Review of a minibinder against an HMG box domain-containing protein from Allomyces macrogynus

The starting design was a 63-residue helical minibinder that rested its second and third helices, and the loop between them, against an HMG box domain-containing protein from Allomyces macrogynus.

Target sequence: MFRTLIAHTSRLAAAQPIVVPAAQLPRFAAPVLPRFAAVTARSKSTGVTPAPDAPKKPKTAYQIYMTDQLTNHRPAEYNAREWMSVAGTRWKTLDSTEKAPFEAKAAQLKEQYARDLAAYESTYTEAEITAQKLAAEKAKEEKLEKKLKRQAKADKVKHPLNAWQLFMMEYRSTLSDVQKKKGMAQVAKLAAAEWKTMDENARLPYTDKAAELKAAFEAEHGARQ

Starting binder sequence: MKRRSRNILKYRREEYIDRFKERLGLSTEGAEEVVDEIEELFEEFPDLFDEEQQEDFIDEYYL

Predicted starting complex, target first:
């Protein structure tokens, strides 16, 4: 709340004084602040704004070595994946003298990280840091979910086209080159408008064909919806 | 029971803008124009494109 003005270095949770007189009242109900007034002259905004990203973890000696190998020592005949395999095997055989430069750099990065983290934690409140962690975790989960969905879709058995899709493909084939250059969304709009005007008899060739394709698909894969 | 799919370009818009910029080399404005055009298609004909068909349409003809 007024963390900037908490004179002592104690955080709210850590500020519970162990030696505080036992009669200390829980009078400070968690400040249920009015949205407009109590978040005052404290430089804080009207809500908990996430802190900036936390300092990144330092690279290990191996990661420093691998980056150097991929950037500065990869032969033209190897792609990155192939060279990573070769360089990784070589790392296992390096003696301590050969590893020392990378271990020294890693130690430097580790010390810098410790300083950066301490500064970060002293600059931002636990609430702000927690908000940043939650936002980052949510973003990571969303990115992974999208990646897994794309992978599952790429692995999916492709189902046969339905009647509308068959019509759209045939409709597209009848268009002039000028009409096709308008883009597929426009072609699909024209086809959809036409499809919506068609009665059941006009649609029948496409529904029959779709049924044939579906039956063939089910015979081949035994799949069901 | 009739299924009226939501338009994926209304809630996954930034995802597809990023994919168009990455895969097609479009500027942000160019990618937004393409996304807007496809969004209009799906909004006008929600009965013809469920969410999976919307994804497949974009993947097949644009990506």
């Amino acid at each position: 709340m007024f963390r900037t003005l908490i004179a002592h270095t104690s955080r709210l949770a850590a500020a519970q004084p162990i030696v505080v007189p036992a009669a200390q009242l829980p009078r400070f109900a968690a400040p249920v602040l009015p949205r407009f007034a109590a978040v005052t002259a404290r430089s804080k905004s009207t809500g908990v704004t996430p802190a900036p990203d936390a300092p990144k973890k330092p690279k290990t000696a191996y990661q420093i070595y691998m980056t150097d190998q991929l950037t500065n020592h990869r032969p033209a005949e190897y792609n990155a994946r192939e060279w990573m395999s070769v360089a990784g095997t070589r790392w296992k055989t390096l003696d301590s003298t050969e590893k020392a430069p990378f271990e020294a750099k890693a130690a430097q990065l580790k010390e810098q990280y410790a300083r950066d983290l301490a500064a970060y934690e002293s600059t931002y409140t636990e609430a702000e840091i927690t908000a940043q962690k939650l936002a980052a975790e949510k973003a990571k989960e969303e990115k992974l979910e999208k990646k897994l969905k794309r992978q599952a879709k790429a692995d999916k058995v492709k189902h046969p086209l339905n009647a509308w899709q068959l019509f759209m493909m045939e409709y597209r084939s009848t268009l002039s080159d000028v009409q096709k250059k308008k883009g597929m969304a426009q072609v699909a709009k024209l086809a959809a408008a036409e499809w919506k005007t068609m009665d059941e008899n006009a649609r029948l060739p496409y529904t029959d064909k779709a049924a044939e394709l579906k039956a063939a698909f089910e015979a081949e894969h035994g799949a069901r919806q | 029971m009739k299924r009226r799919s939501r338009n994926i370009l209304k809630y996954r818009r930034e995802e597809y803008i990023d994919r168009f910029k990455e895969r097609l080399g479009l500027s942000t404005e160019g990618a937004e124009e393409v996304v807007d055009e496809i969004e209009e298609l799906f909004e006008e004909f929600p009965d013809l494109f469920d969410e999976e068909q919307q994804e497949d349409f974009i993947d097949e003809y644009y990506l």

All structures and effects on binding here are a prediction model's presumably reasonable guesses, and none was measured. Mutations are always in the binder. Residues numbered above 100 are the target's, and the rest are the binder's unless stated otherwise.

On helix 2, E40 and E44 formed salt bridges with target K189, while L41 lay against A185, A188 and K189. In the loop, F45, L48 and F49 covered a patch including W164, A192 and W195, and D47 paired with K196. On helix 3, F57, Y61 and Y62 gathered around M184, and several acidic residues reached K153 and K156.

1. The first trial was D56W+E60R. D56 had formed a salt bridge with K153, and E60 had no lasting contact. Predicted binding was stronger, and this became the best design so far. In a shifted pose, W56 lay across L161, Q165, M168 and M169, and R60 also met M169. Covering this largely nonpolar patch probably outweighed the salt bridges lost at K153.

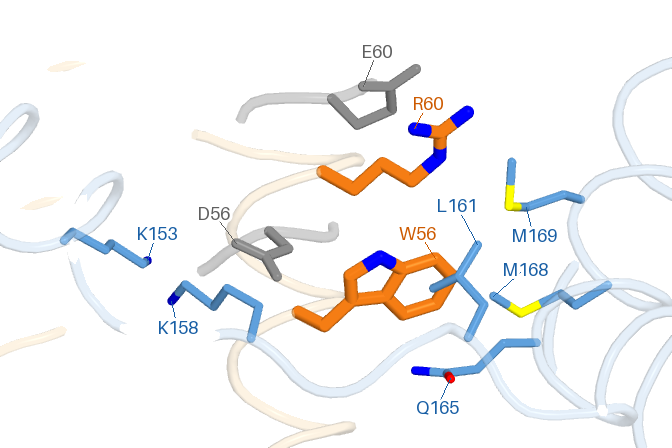
D56W+E60R beside target K153, L161, Q165, M168 and M169, with old side chains gray, new ones orange and target residues blue. Here and below, any dashes link polar atoms that lie close in one sampled model; the text goes by what most predictions agree on, which may be fewer bonds.

2. E37D+E40I changed E37, which grazed A185, and E40, which lay against K189 and paired with its charge. Predicted affinity was about the same, and neither mutation was kept. The pose shifted, with D37 still grazing A185 and I40 only brushing K189, so this salt bridge seemed dispensable.

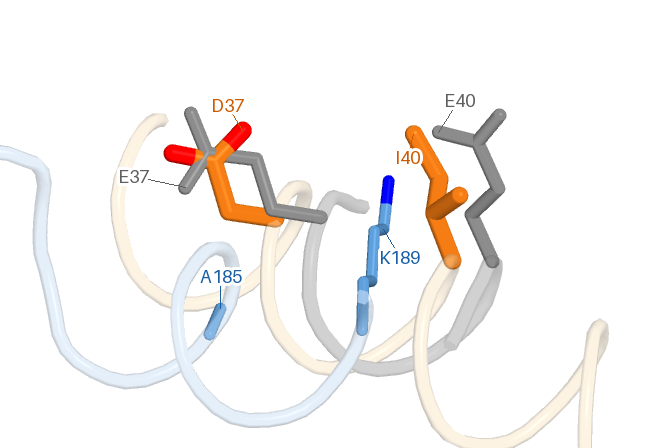
E37D+E40I with target A185 and K189.

3. E40R+L48R replaced the same partner of K189, along with a leucine that nestled against W164, A192 and W195 and made a backbone hydrogen bond to W164. The result was a large predicted loss. The variant could not be placed reliably. Arginine plausibly suited neither site, bringing charge to a nonpolar patch at 48 and facing a lysine at 40.

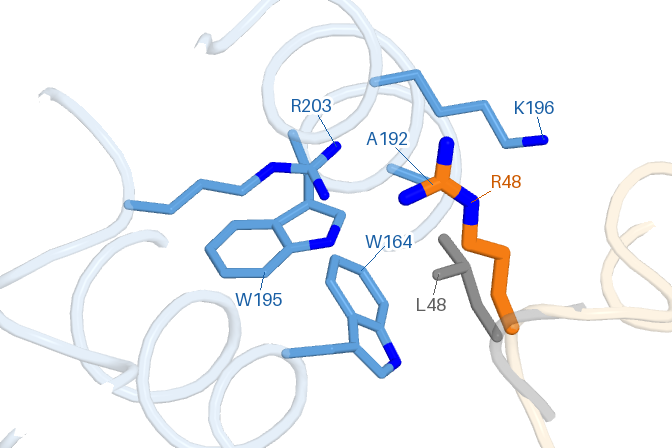
L48R, laid onto the earlier design's pose, with target W164, A192, W195, K196 and R203.

4. E37D+E52F altered two glutamates in faint contact with A185 and H159, respectively. Predicted binding was essentially unchanged, and the pair was dropped. The pose shifted and F52 settled against H159, while D37 stayed marginal. The added contact apparently counted for little.

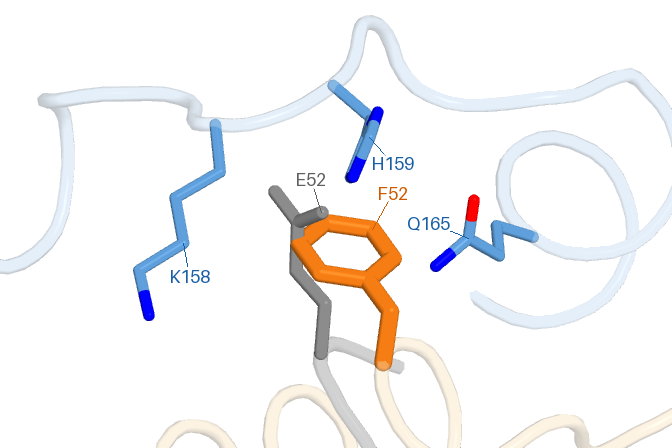
E52F near target K158, H159 and Q165.

5. In L41I+L48V, the old L41 had touched A188 and K189, and L48 had occupied the patch of W164, A192 and W195. Predicted affinity decreased sharply. The binder shifted, I41 moved to A185, and V48 lost both W195 and the backbone hydrogen bond, although some contacts formed elsewhere. Beta-branched side chains may have fitted poorly despite being hydrophobic, but the two effects were not separated.

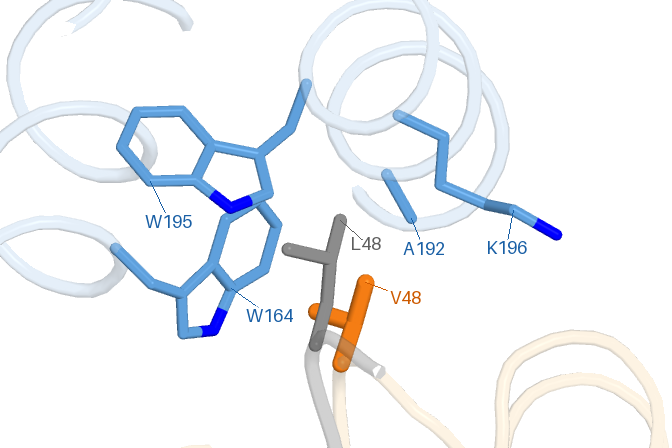
L48V with target W164, A192, W195 and K196.

6. L48Y+Q53Y replaced that leucine and a glutamine that skimmed N162, W164 and Q165. Predicted binding was much weaker. Y48 kept the leucine's contacts and added K196, and Y53 leaned on Q165, but the pose shifted and W56 came away from L161, Q165 and M168. The larger rings probably pushed the tryptophan off its site.

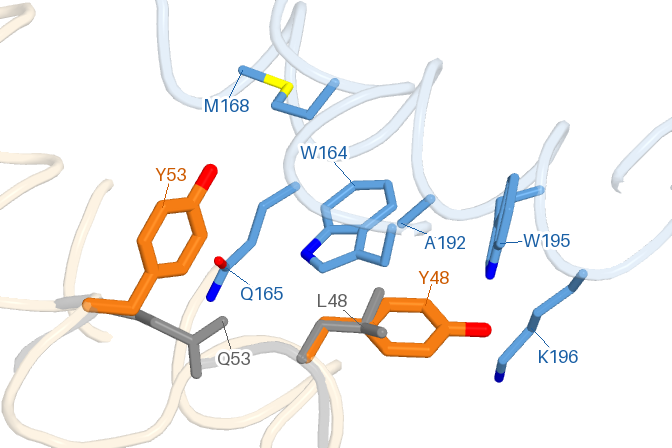
L48Y+Q53Y with target W164, Q165, A192, W195 and K196, the old binder laid onto the new pose.

7. E52L+F57L changed a glutamate at the edge of H159 and a phenylalanine resting on M168, M184 and A188. Predicted affinity held roughly level, so the trial 1 design stayed in place. L52 lay against H159, and L57 retained only M168. A smaller hydrophobe seemed tolerable at 57, unless L52 masked a cost.

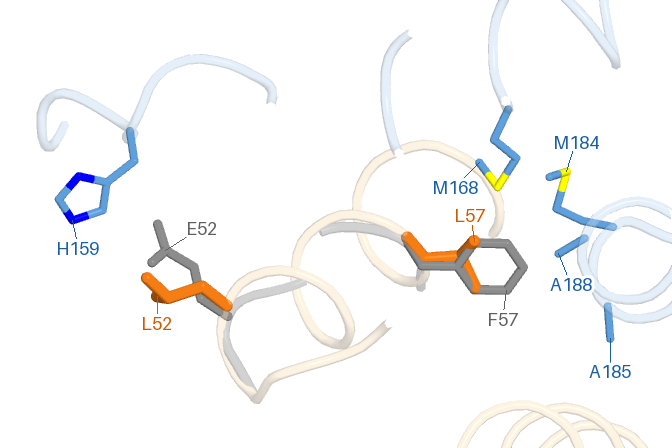
E52L+F57L with target H159, M168, M184 and A188.

8. Q53N+E55K shortened the glutamine that lightly touched N162, W164 and Q165, and reversed the charge of E55, which by then had no stable partner. This brought a predicted gain, and both mutations joined the best design so far. N53 hydrogen-bonded to N162 and Q165 and sat against W164, while K55 stayed free. The L48 backbone hydrogen bond and the F57 contact with M168 disappeared. A better-placed amide was a plausible cause, though the charge change could also have contributed.

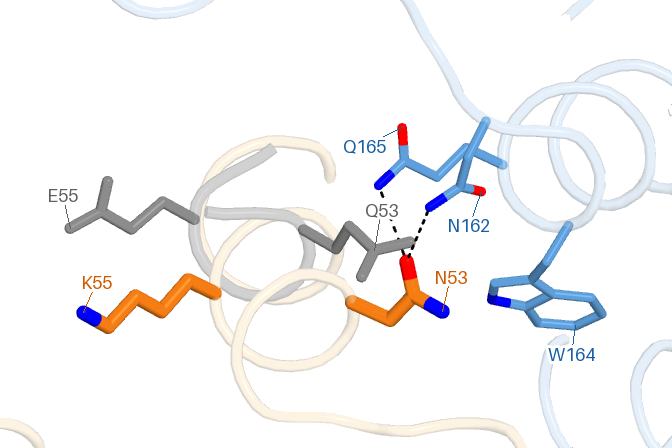
Q53N+E55K with target N162, W164 and Q165.

9. Before E37D+E40F, E37 rested on A185 and E40 paired with K189. A large predicted loss followed. The binder took a different pose, with D37 at the target's T60, Y62 and Q63 and F40 at the target's K59 and Q63. Since E37D had appeared in two neutral trials, the phenylalanine was the likelier cause.

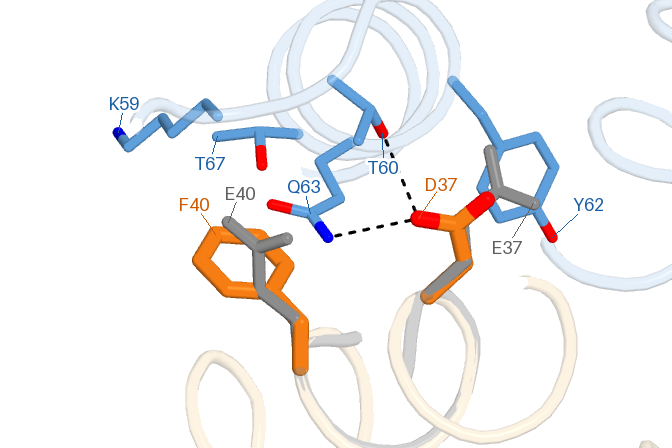
E37D+E40F with target K59, T60, Y62 and Q63, the old binder laid onto the new pose.

10. E52F+N53G replaced E52, now brushing N162 and Q165, and removed the side chain that hydrogen-bonded to both. There was no clear predicted change, and the variant was set aside. In a shifted pose G53 only grazed Q165, but F52 met H159, D47 paired with K196 and F57 regained M168. These contacts may have offset the missing hydrogen bonds.

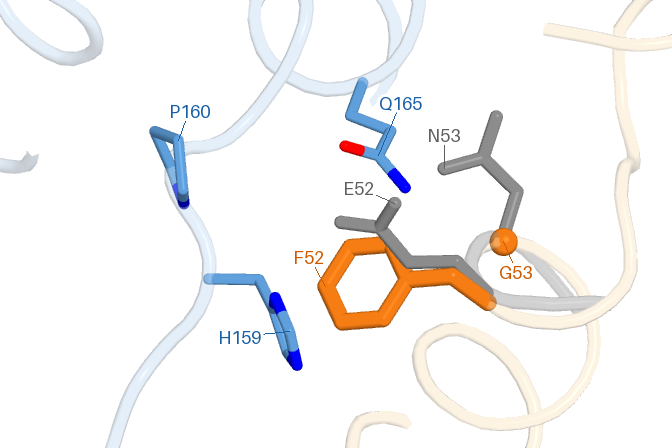
E52F+N53G with target H159, P160 and Q165, the old binder laid onto the new pose.

11. W56Y+L63W exchanged the tryptophan spanning L161, Q165, M168 and M169, and a terminal leucine with no regular contact. Predicted binding was weaker. Y56 reached only L161 and Q165, R60 lost M169, and W63 found no partner. The smaller ring was probably unable to cover the two methionines.

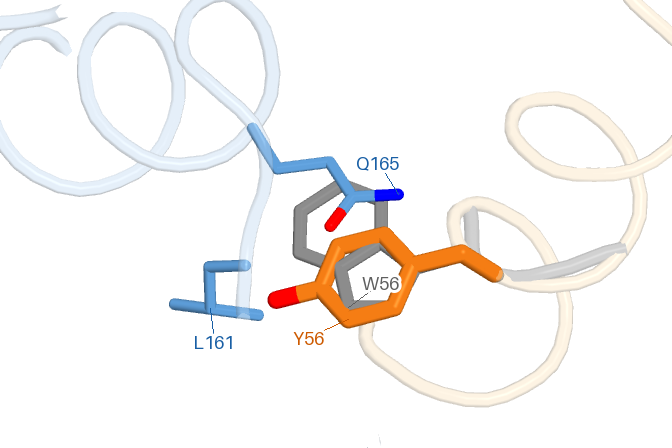
W56Y with target L161 and Q165, the old binder laid onto the new pose.

12. E43D+D59E swapped acids at two positions without persistent target contacts. Predicted affinity hardly moved, and neither was retained. The new residues also stayed clear of the target, and with charge conserved there was presumably little to affect.

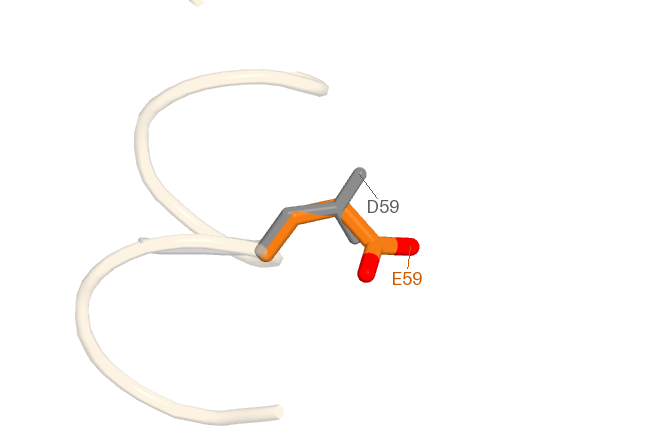
D59E, the old binder laid onto the new pose, with no target residue near enough to draw.

13. D59W+Y62W changed the unengaged D59 and a tyrosine that lay on M184 and hydrogen-bonded to the backbone of A185. Predicted affinity decreased. W62 kept M184 without the hydrogen bond, and R60 left M169 as the pose shifted. Those losses may have outweighed new contacts from W59 to K156 and from helix 1 to Q151 and D155, which included E15 approaching a like charge.

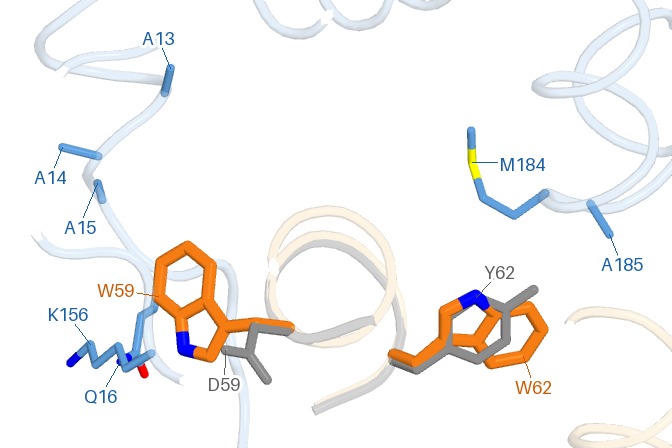
D59W+Y62W with target A13 to Q16, K156, M184 and A185, the old binder laid onto the new pose.

14. E40M+F57Q replaced a salt-bridge partner of K189 and the ring lying on M184 and A188. Predicted binding was far weaker. M40 made no lasting contact, and Q57 merely skimmed W164, M168, M184 and A188. Given that losing the E40 salt bridge had been tolerated in trial 2, a polar group in this nonpolar site was the more likely problem.

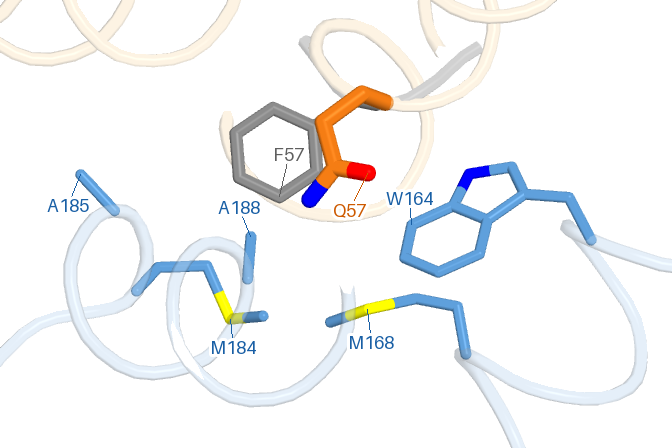
F57Q with target W164, M168, M184, A185 and A188.

15. N53Q+W56D restored two starting residues, replacing the asparagine bonded to N162 and Q165 and the tryptophan on L161, Q165, M168 and M169. The outcome was a predicted loss. Both new side chains made only glancing contacts, R60 lost M169 and E44 lost K189, although D47, L48 and F57 recovered earlier interactions. Undoing the contacts gained in trials 1 and 8 probably explained the decline.

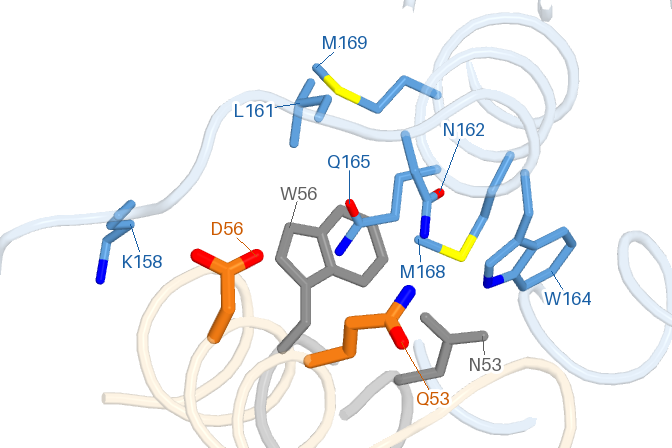
N53Q+W56D with target L161, N162, W164, Q165, M168 and M169.

16. F45M+N53S changed the loop ring touching K189, A192, A193 and K196, and the asparagine at N162, W164 and Q165. Predicted binding was comparable, leaving the trial 8 design standing. M45 kept K189 and A192, and S53 preserved both hydrogen bonds, suggesting that another small polar residue could serve. E40 lost its salt bridge, but added contacts from R12, L41 and L48 may have compensated.

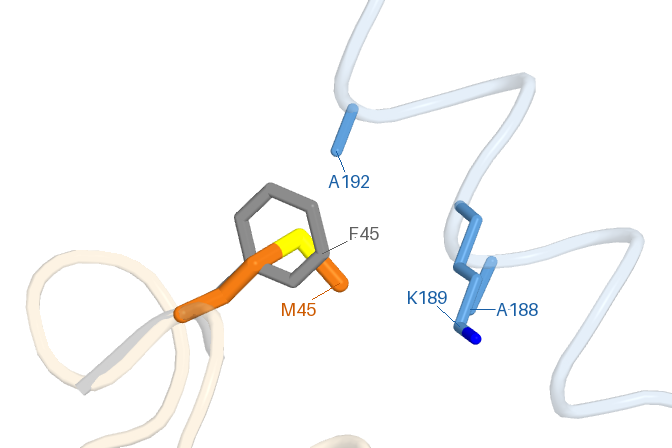
F45M with target A188, K189 and A192, the old binder laid onto the new pose.

17. L48Y+N53D replaced the leucine on W164, A192 and W195 and the asparagine bonded to N162 and Q165. Predicted affinity decreased greatly. No dependable pose emerged, so contacts could not explain the result. Tyrosine may again have been too bulky, and aspartate lacks the hydrogen-bond donor of the asparagine side chain.

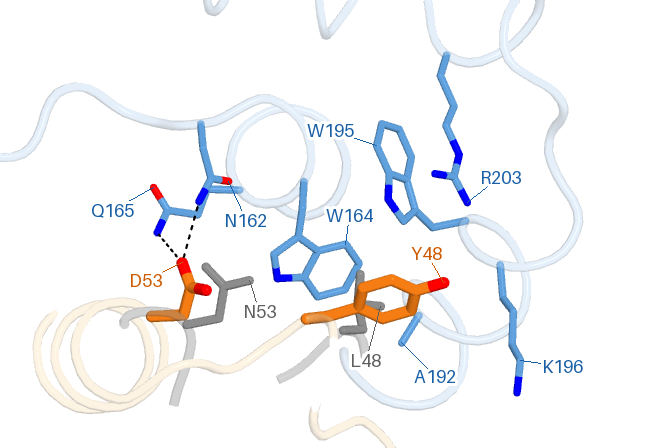
L48Y+N53D with target N162, W164, Q165, A192 and W195.

The best design overall came from trial 8 and carried Q53N+E55K+D56W+E60R. Its predicted binding was far stronger than that of the start, and its interface was modelled with confidence.

Final binder sequence: MKRRSRNILKYRREEYIDRFKERLGLSTEGAEEVVDEIEELFEEFPDLFDEENQKWFIDRYYL

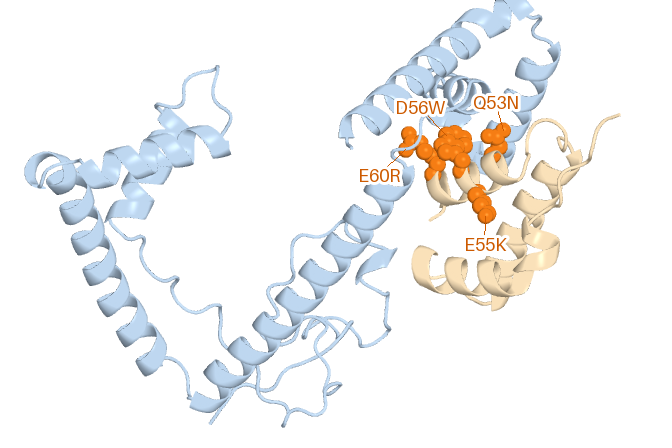
The final complex, with the target pale blue, the binder pale orange and the side chains of Q53N+E55K+D56W+E60R as orange spheres.

The predictions favored a binder that covered the target's nonpolar surface with closely fitted side chains. That meant leucine at 48 against W164, A192 and W195, flanked by L41, F45 and F49, and tryptophan at 56 across L161, Q165, M168 and M169, with R60 alongside. Around M184 they favored a hydrophobe at 57, with Y61 nearby and Y62 bonding to the A185 backbone. A small polar residue at 53 suited N162 and Q165, though glycine was tolerated together with F52. Acids at 40 and 44 complemented K189, although the salt bridge from 40 was not essential.

Because mutations always came in pairs, these preferences remain inferences. The clearest thing to avoid was replacing L48, since every trial that did so gave a large predicted loss. The predictions also went against variants with a smaller residue at 56, glutamine at 57, tryptophan at 62, or arginine or phenylalanine at 40.